# Recognition of the BAZ2B bromodomain by an antibody Fv

The binder covers a surface of bromodomain adjacent to zinc finger domain protein 2B (BAZ2B) made mostly of loops, where hydrophobic side chains and exposed backbone lie between charged patches.

Target sequence: MHHHHHHSSGVDLGTENLYFQSMSVKKPKRDDSKDLALCSMILTEMETHEDAWPFLLPVNLKLVPGYKKVIKKPMDFSTIREKLSSGQYPNLETFALDVRLVFDNCETFNEDDSDIGRAGHNMRKYFEKKWTDTFKVS

Starting antibody Fv: VH: EVQLVESGGGLVQPGGSLRLSCAASGFTFNSYSMNWVRQAPGKGLEWVSWIRSRDSETYYADSVKGRFTISRDNAKNSLSLQMNSLRDEDTAVYYCARREYVEQYFGKLVWGQGTTVTVSS VL: DIQMTQSPSSVSASVGDRVTITCRASQGILNYLAWYQQKPGKAPKFLIYAASQLDSGVPSRFSGSGSGTDFTLTISSLQPEDFATYYCLQDYYRRLTFGGGTKVEIK

Co-folded model of the target and the binder:
């Protein structure tokens, strides 16, 4: 739960250095002002990928037998989009956890060599490269 | 409307070669994987080969592996099937097909009209 | 490689009869099973997806069931336009695989 979350940078009202130093020993806060837009951009790129088709909408629990019993926390790109747009991700990591959950669910439910299983592996690889290129310091 | 038009079929002797083509229109060709499906006279449908939209990933039925090569030219909206070492059992109507999903199921196919390959001595 | 075994290969039936066609997969495909109808000289017509879901415009006398490896297509009351060959298709694995077909003939 606790990692990089919503930040009001520079607003540690009047106790600047003391306030920050009394918190846990963490790396200096990175500039997160563009995080929402960057996550939205990554999600758009995933939504338009050829292999995105299994993940665009929630799995139809009435149509897919056994899914509800096996997958405890369903997730899909449209649900992630809604959560992102409504401020339900406090930080980058919570967004990335939901994206990875989509692919984890796919791997749990589907054979690796099925079309959906292959699509899930491809989309995970695509996401992780985009994620690293966007947010990791080189 | 999606249109797929196959060509290049004909009469060939066993051991011979043919190259089939499929011209695609009415959709963004380079966003879709493509398939070849065949039907021998009086027989059922047989999937032959698949190719990814933009990468060179391909997949083949065991009956044609090593003899057939699927390829595409996305600039020309064209799918191809190079058929070598042809056998009598390769005689069939060959269809170019695009998959279409319905609620996460991908078994609906959009078909071309087919082109006939006859392998006989 | 996955194999799809359809039975029977043919059935003779009269208008009004109930016709049942089976399809068995050599390994599990969940409910990723489609049914097609083909009349001579025509392209195959898509009937059913997800083993049981009728495509738009398909008459309600057609029904499908099954999951895993064993699947059934049923025509509850055969009509003159239903005399055709029926194919199952698995769409779970990249290698799309059709069953051998079942020809429904007039008795």

Binder residues carry H: (heavy chain) or L: (light chain), target residues have no prefix, and numbering is sequential along each chain. Each step is compared with the baseline, the best design so far. All structures and binding effects here are computed, not measured experimentally.

## The acidic sites at E50 and D115

Step 1 combines H:S53G, H:R99V and L:R94T. The serine hydrogen-bonds to E50, and both arginines form salt bridges with D115. Predicted affinity is much lower, and no reliable pose emerges. Removing both positive charges from around D115 is a plausible cause.

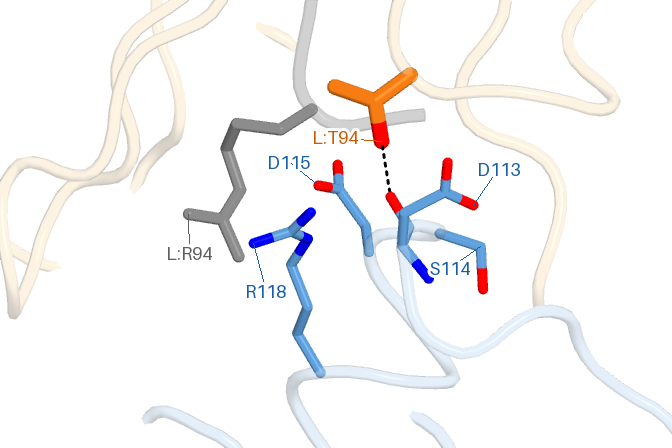
L:R94T beside D115 and R118, with the old side chain gray, the new one orange and target residues blue. These views use one predicted model apiece and draw its polar contacts as dashes; the discussion ignores those that don't recur across predictions.

Step 2 makes H:S53K, L:Y32F and L:Y92H. H:S53 bonds to E50, L:Y32 rests against I116, and L:Y92 lies along E111 and S114, hydrogen-bonding to the target backbone. The variant is predicted to bind far more weakly. Its placement is uncertain, but histidine may be too short to replace L:Y92.

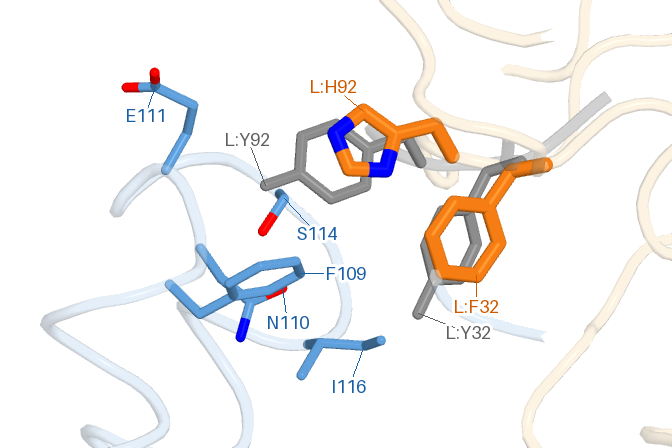
L:Y92H and L:Y32F near E111, S114 and I116.

Step 3 introduces H:S33H, H:R99Y and H:F106V, whose original residues meet E50, D115 and W53, respectively. The set is predicted to impair binding. The new contacts are unresolved, though tyrosine cannot reproduce the salt bridge to D115.

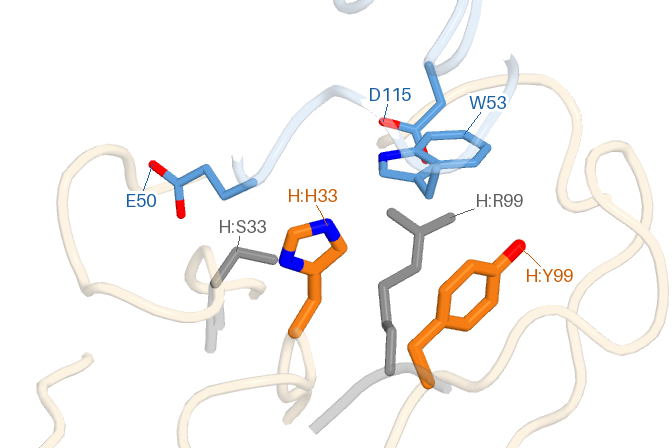
H:S33H and H:R99Y with E50, W53 and D115.

## Around L63 and F109

In step 4, H:S53N alters a partner of E50, while H:E103V and H:Y105L replace residues lying against L63. The result is a much poorer predicted binder, without a dependable pose. Covering L63 may depend on reach and shape as well as hydrophobicity.

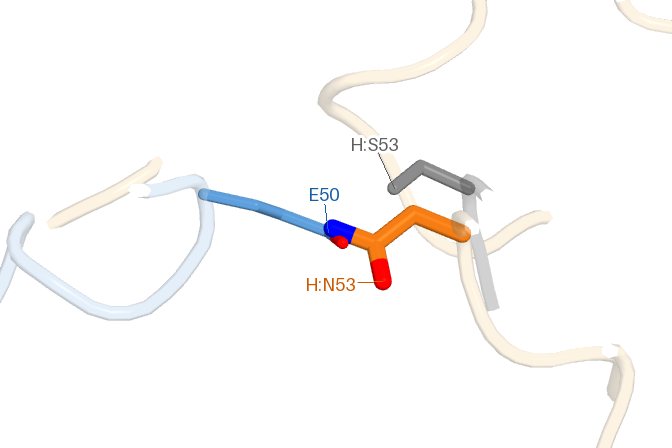
H:S53N near E50, overlaid on the baseline pose.

Step 5 tries H:S33Y, H:E57I and L:N31W. The H:S33 backbone bonds to E50, H:E57 has no persistent partner, and L:N31 bonds to the L63 backbone while touching P65. These mutations are predicted to destabilize the complex greatly. The geometry is unclear, but large rings may crowd sites that hold small polar residues.

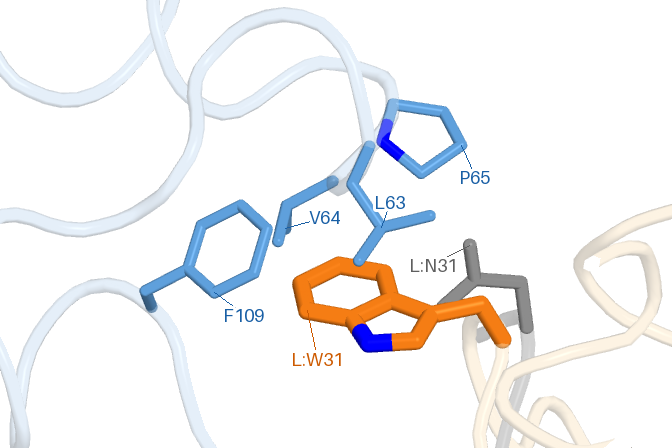
L:N31W near L63, V64, P65 and F109, overlaid on the baseline pose.

Step 6 brings H:S33N, L:L30D and L:Y32F to positions contacting E50, F109 and I116, respectively. Predicted affinity is far lower, and the binder cannot be placed reliably. One possible cost is putting a charged aspartate against the nonpolar F109 ring.

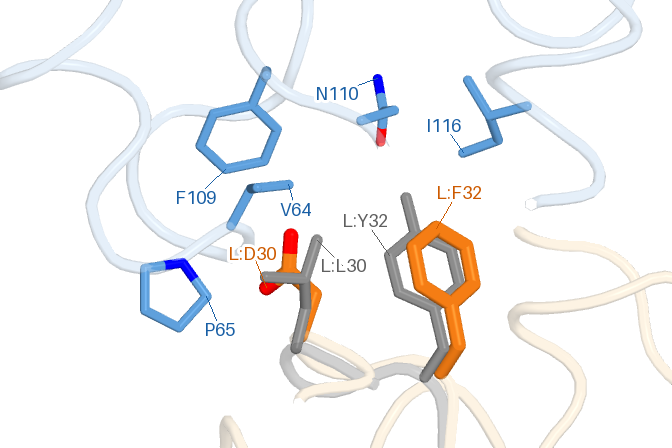
L:Y32F and L:L30D near F109 and I116, overlaid on the baseline pose.

## The stretch from E111 to R118

Step 7 combines L:L30V, L:Y92I and L:R94K. The leucine touches F109, the tyrosine bonds to the E111 backbone, and the arginine pairs with D115. This variant is predicted to bind much more weakly and has no well-defined pose. Shorter side chains may miss their partners, and isoleucine lacks tyrosine's hydroxyl.

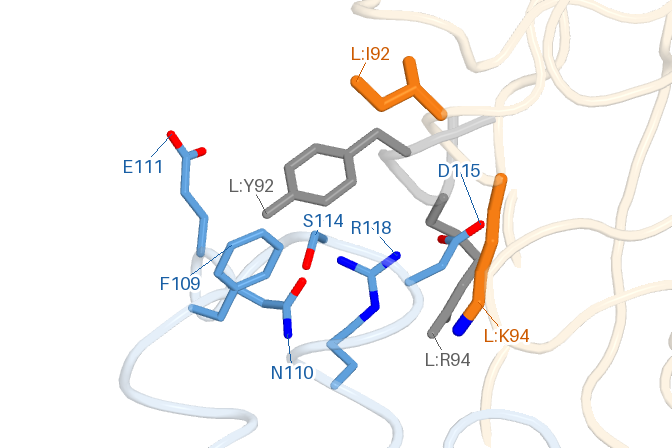
L:Y92I and L:R94K with E111, S114, D115 and R118.

Step 8 makes H:N30S, L:Y32F and L:D91H. H:N30 has no lasting contact, L:Y32 leans on I116, and L:D91 only grazes D115. Together they are predicted to improve binding greatly, and all three enter the baseline.

L:F32 still meets I116, while H:S30 and L:H91 make no regular contact. Elsewhere, H:Y59 gains a hydrogen bond to R118, and H:Y105 shifts from L63 to P54 and V64. H:S33 loses its bond to E50, and H:F106 leaves W53. Removing a carboxylate near D115 may relieve repulsion, although no mutation is tested alone.

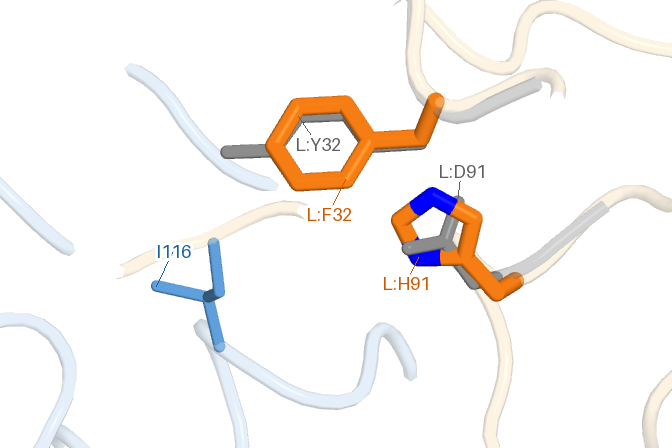
L:Y32F and L:D91H beside I116.

Step 9 introduces H:S53G, L:R94T and L:R95S. H:S53 bonds to E50 through backbone and side chain, L:R94 pairs with D115 close to the like-charged R118, and L:R95 has no consistent partner. The variant is a far poorer predicted binder.

H:G53 keeps the backbone bond, L:T94 hydrogen-bonds to D115 and R118, and both it and H:Y59 lie against R118. These contacts do not readily explain so large a loss.

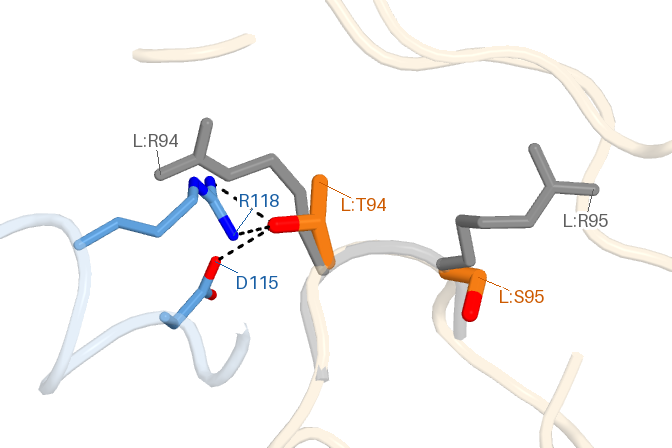
L:R94T and L:R95S with D115 and R118.

Step 10 repeats H:S53G and L:R94T, facing E50 and D115, alongside H:D55G, at a position without a regular target contact. Predicted affinity is higher, and these three mutations join the baseline.

Again H:G53 holds E50 through its backbone, L:T94 bonds to D115 and R118, and H:Y59 settles against R118. H:R52 now approaches the like charge of R118. Neutral threonine plausibly suits a site between opposite charges, but it is also present in step 9. The difference lies in keeping L:R95, introducing H:G55, or both, perhaps through loop shape or a more positive charge facing the acidic sites.

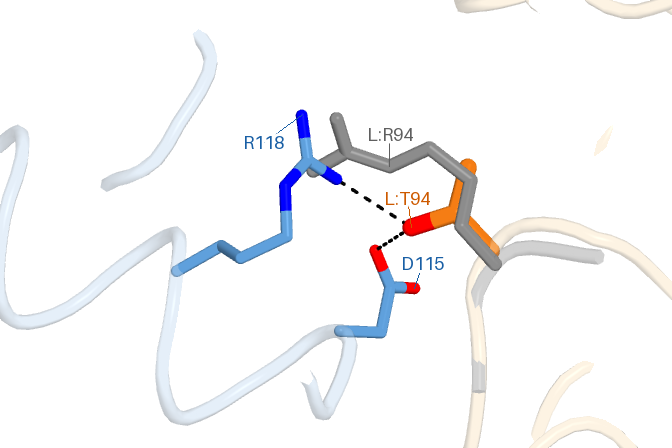
L:R94T with D115 and R118.

## The heavy-chain loops and their light-chain neighbors

Step 11 tries H:R99V, H:E100D and H:E103G. H:R99 forms a salt bridge with D115, H:E100 has no persistent partner, and H:E103 lies against L63. The set is predicted to destabilize the complex severely.

Neither H:V99 nor H:D100 engages the target, and H:G103 merely brushes W53. Contacts appear between L:L30 and F109 and between L:Y92 and N110, but probably cannot repay the lost salt bridge and packing.

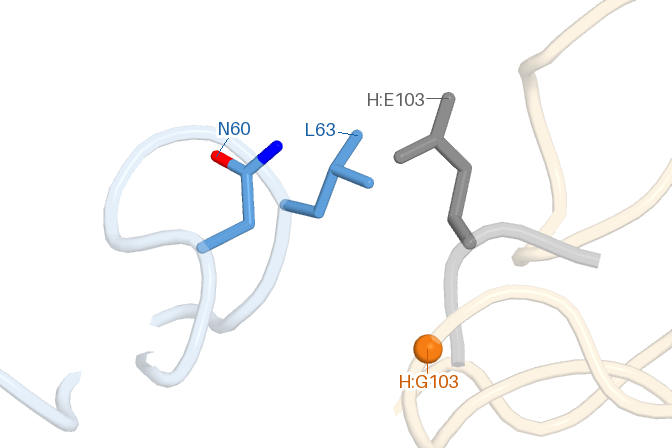
H:E103G near N60 and L63.

Step 12 applies H:G53Y, H:F106V and L:F32L to residues contacting E50, L63 and I116, respectively. Predicted affinity is much lower.

H:Y53 lies against E50 and D51 without the backbone bond, and H:R52 loses its packing with E50. H:V106 still reaches L63, but L:L32 scarcely reaches I116. Crowding at E50 and poorer cover of I116 may outweigh the light chain's added contacts with P65, F109 and N110.

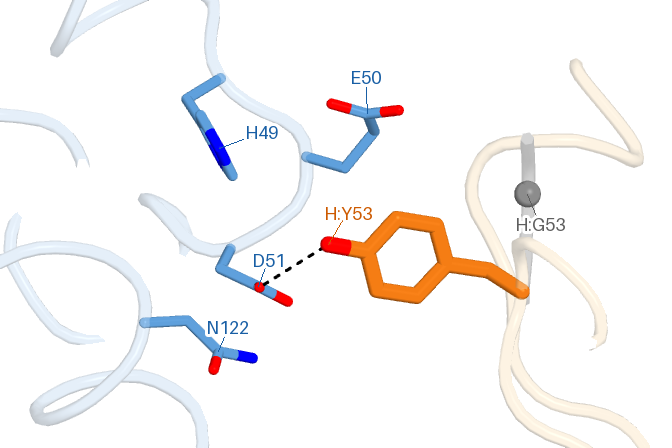
H:G53Y with H49, E50, D51 and N122 of the target.

Step 13 combines H:S31N, H:S33F and L:F32G. Both serines skim E50, while the phenylalanine covers I116. The mutations are predicted to impair binding severely, leaving no trustworthy pose. Glycine presumably uncovers I116, and a ring may not fit in place of H:S33.

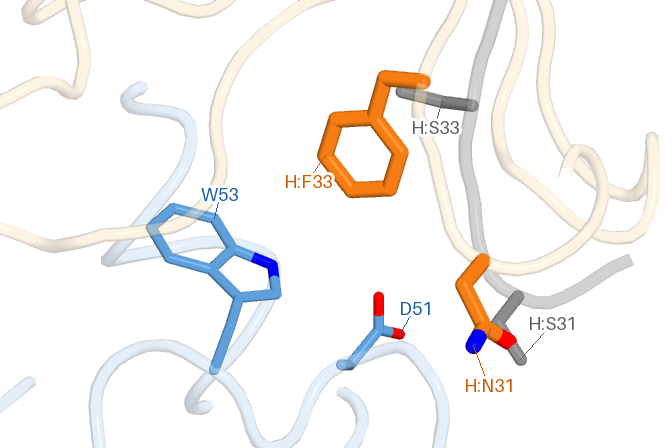
H:S33F and H:S31N near D51 and W53.

## R118 and the backbone around P54

Step 14 makes H:E57D, H:Y59N and H:F106Y. In the baseline, H:E57 forms a salt bridge with R118, H:Y59 bonds to and rests against that arginine, and H:F106 touches L63. The variant is predicted to bind far more weakly.

None of the new residues holds a lasting contact, and H:E103, H:Q104 and H:Y105 lose or exchange partners. Aspartate and asparagine are probably too short to reach R118, and the added hydroxyl may be unwelcome beside L63.

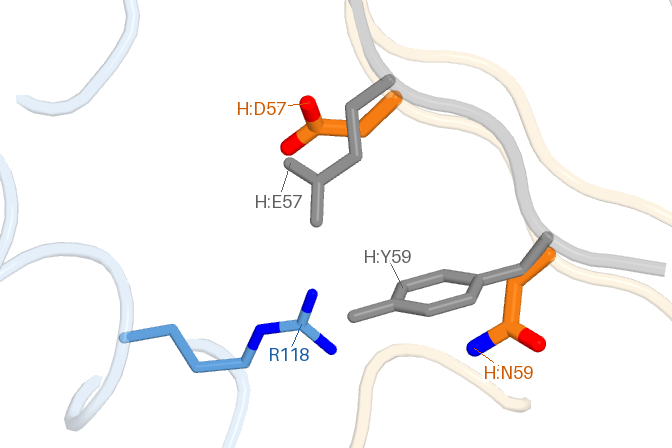
H:Y59N and H:E57D beside R118.

Step 15 introduces H:R52K, H:Q104F and L:Y92S. H:R52 pairs with E50 and D51, H:Q104 bonds to the backbone of P54 and L57, and L:Y92 lies along E111 and S114. The result is a much poorer predicted binder whose placement is uncertain. Phenylalanine cannot supply glutamine's side-chain hydrogen bonds, serine lacks tyrosine's reach, and lysine may span neighboring acids less well than arginine.

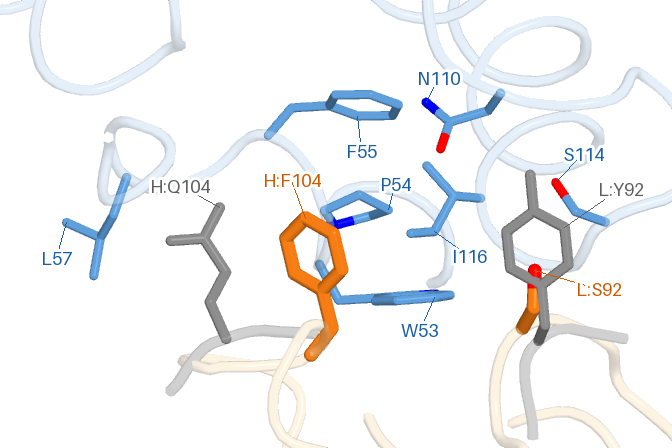
H:Q104F and L:Y92S with P54, L57, N110 and S114.

## The whole interface

The best design comes from step 10 and is predicted to bind far more tightly than the start. It carries H:N30S, H:S53G, H:D55G, L:Y32F, L:D91H and L:R94T.

Final sequence: VH: EVQLVESGGGLVQPGGSLRLSCAASGFTFSSYSMNWVRQAPGKGLEWVSWIRGRGSETYYADSVKGRFTISRDNAKNSLSLQMNSLRDEDTAVYYCARREYVEQYFGKLVWGQGTTVTVSS VL: DIQMTQSPSSVSASVGDRVTITCRASQGILNFLAWYQQKPGKAPKFLIYAASQLDSGVPSRFSGSGSGTDFTLTISSLQPEDFATYYCLQHYYTRLTFGGGTKVEIK

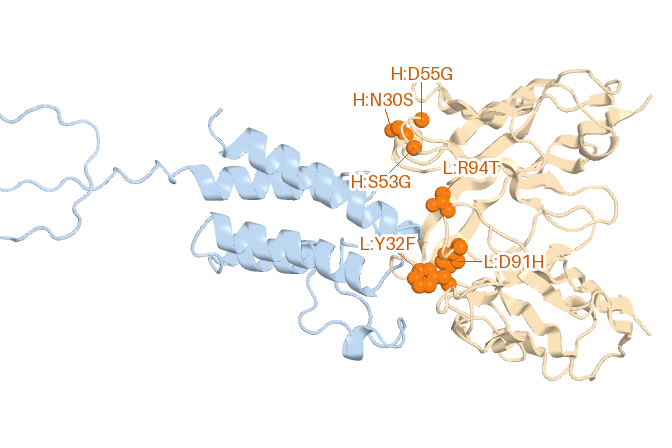
The final complex, with the target pale blue, the binder pale orange and side chains that differ from the start as orange spheres.

Because mutations come in groups, preferences at single positions remain inferences. At the charged patches, the predictions favor long, complementary side chains: H:R52 for E50 and D51, H:R99 for D115, and H:E57 with the aromatic H:Y59 for R118. The small, neutral L:T94 can bond to both D115 and R118.

On the nonpolar patches, they favor aromatic cover: H:Y101 on W53, H:Y105 on V59 and V64, H:F106 beside H:E103 on L63, and L:F32 on I116. Exposed target backbone is matched by the hydrogen-bonding side chains of H:Q104, L:N31 and L:Y92.

The predictions disfavor combinations that enlarge H:S33 or H:G53, remove the charge of H:R99, or shorten L:Y92, L:F32, H:E57 or H:Y59. More tentatively, they favor keeping L:R95 and avoiding acids at the positions of L:D91 and H:D55, even though these residues make little direct contact with the target.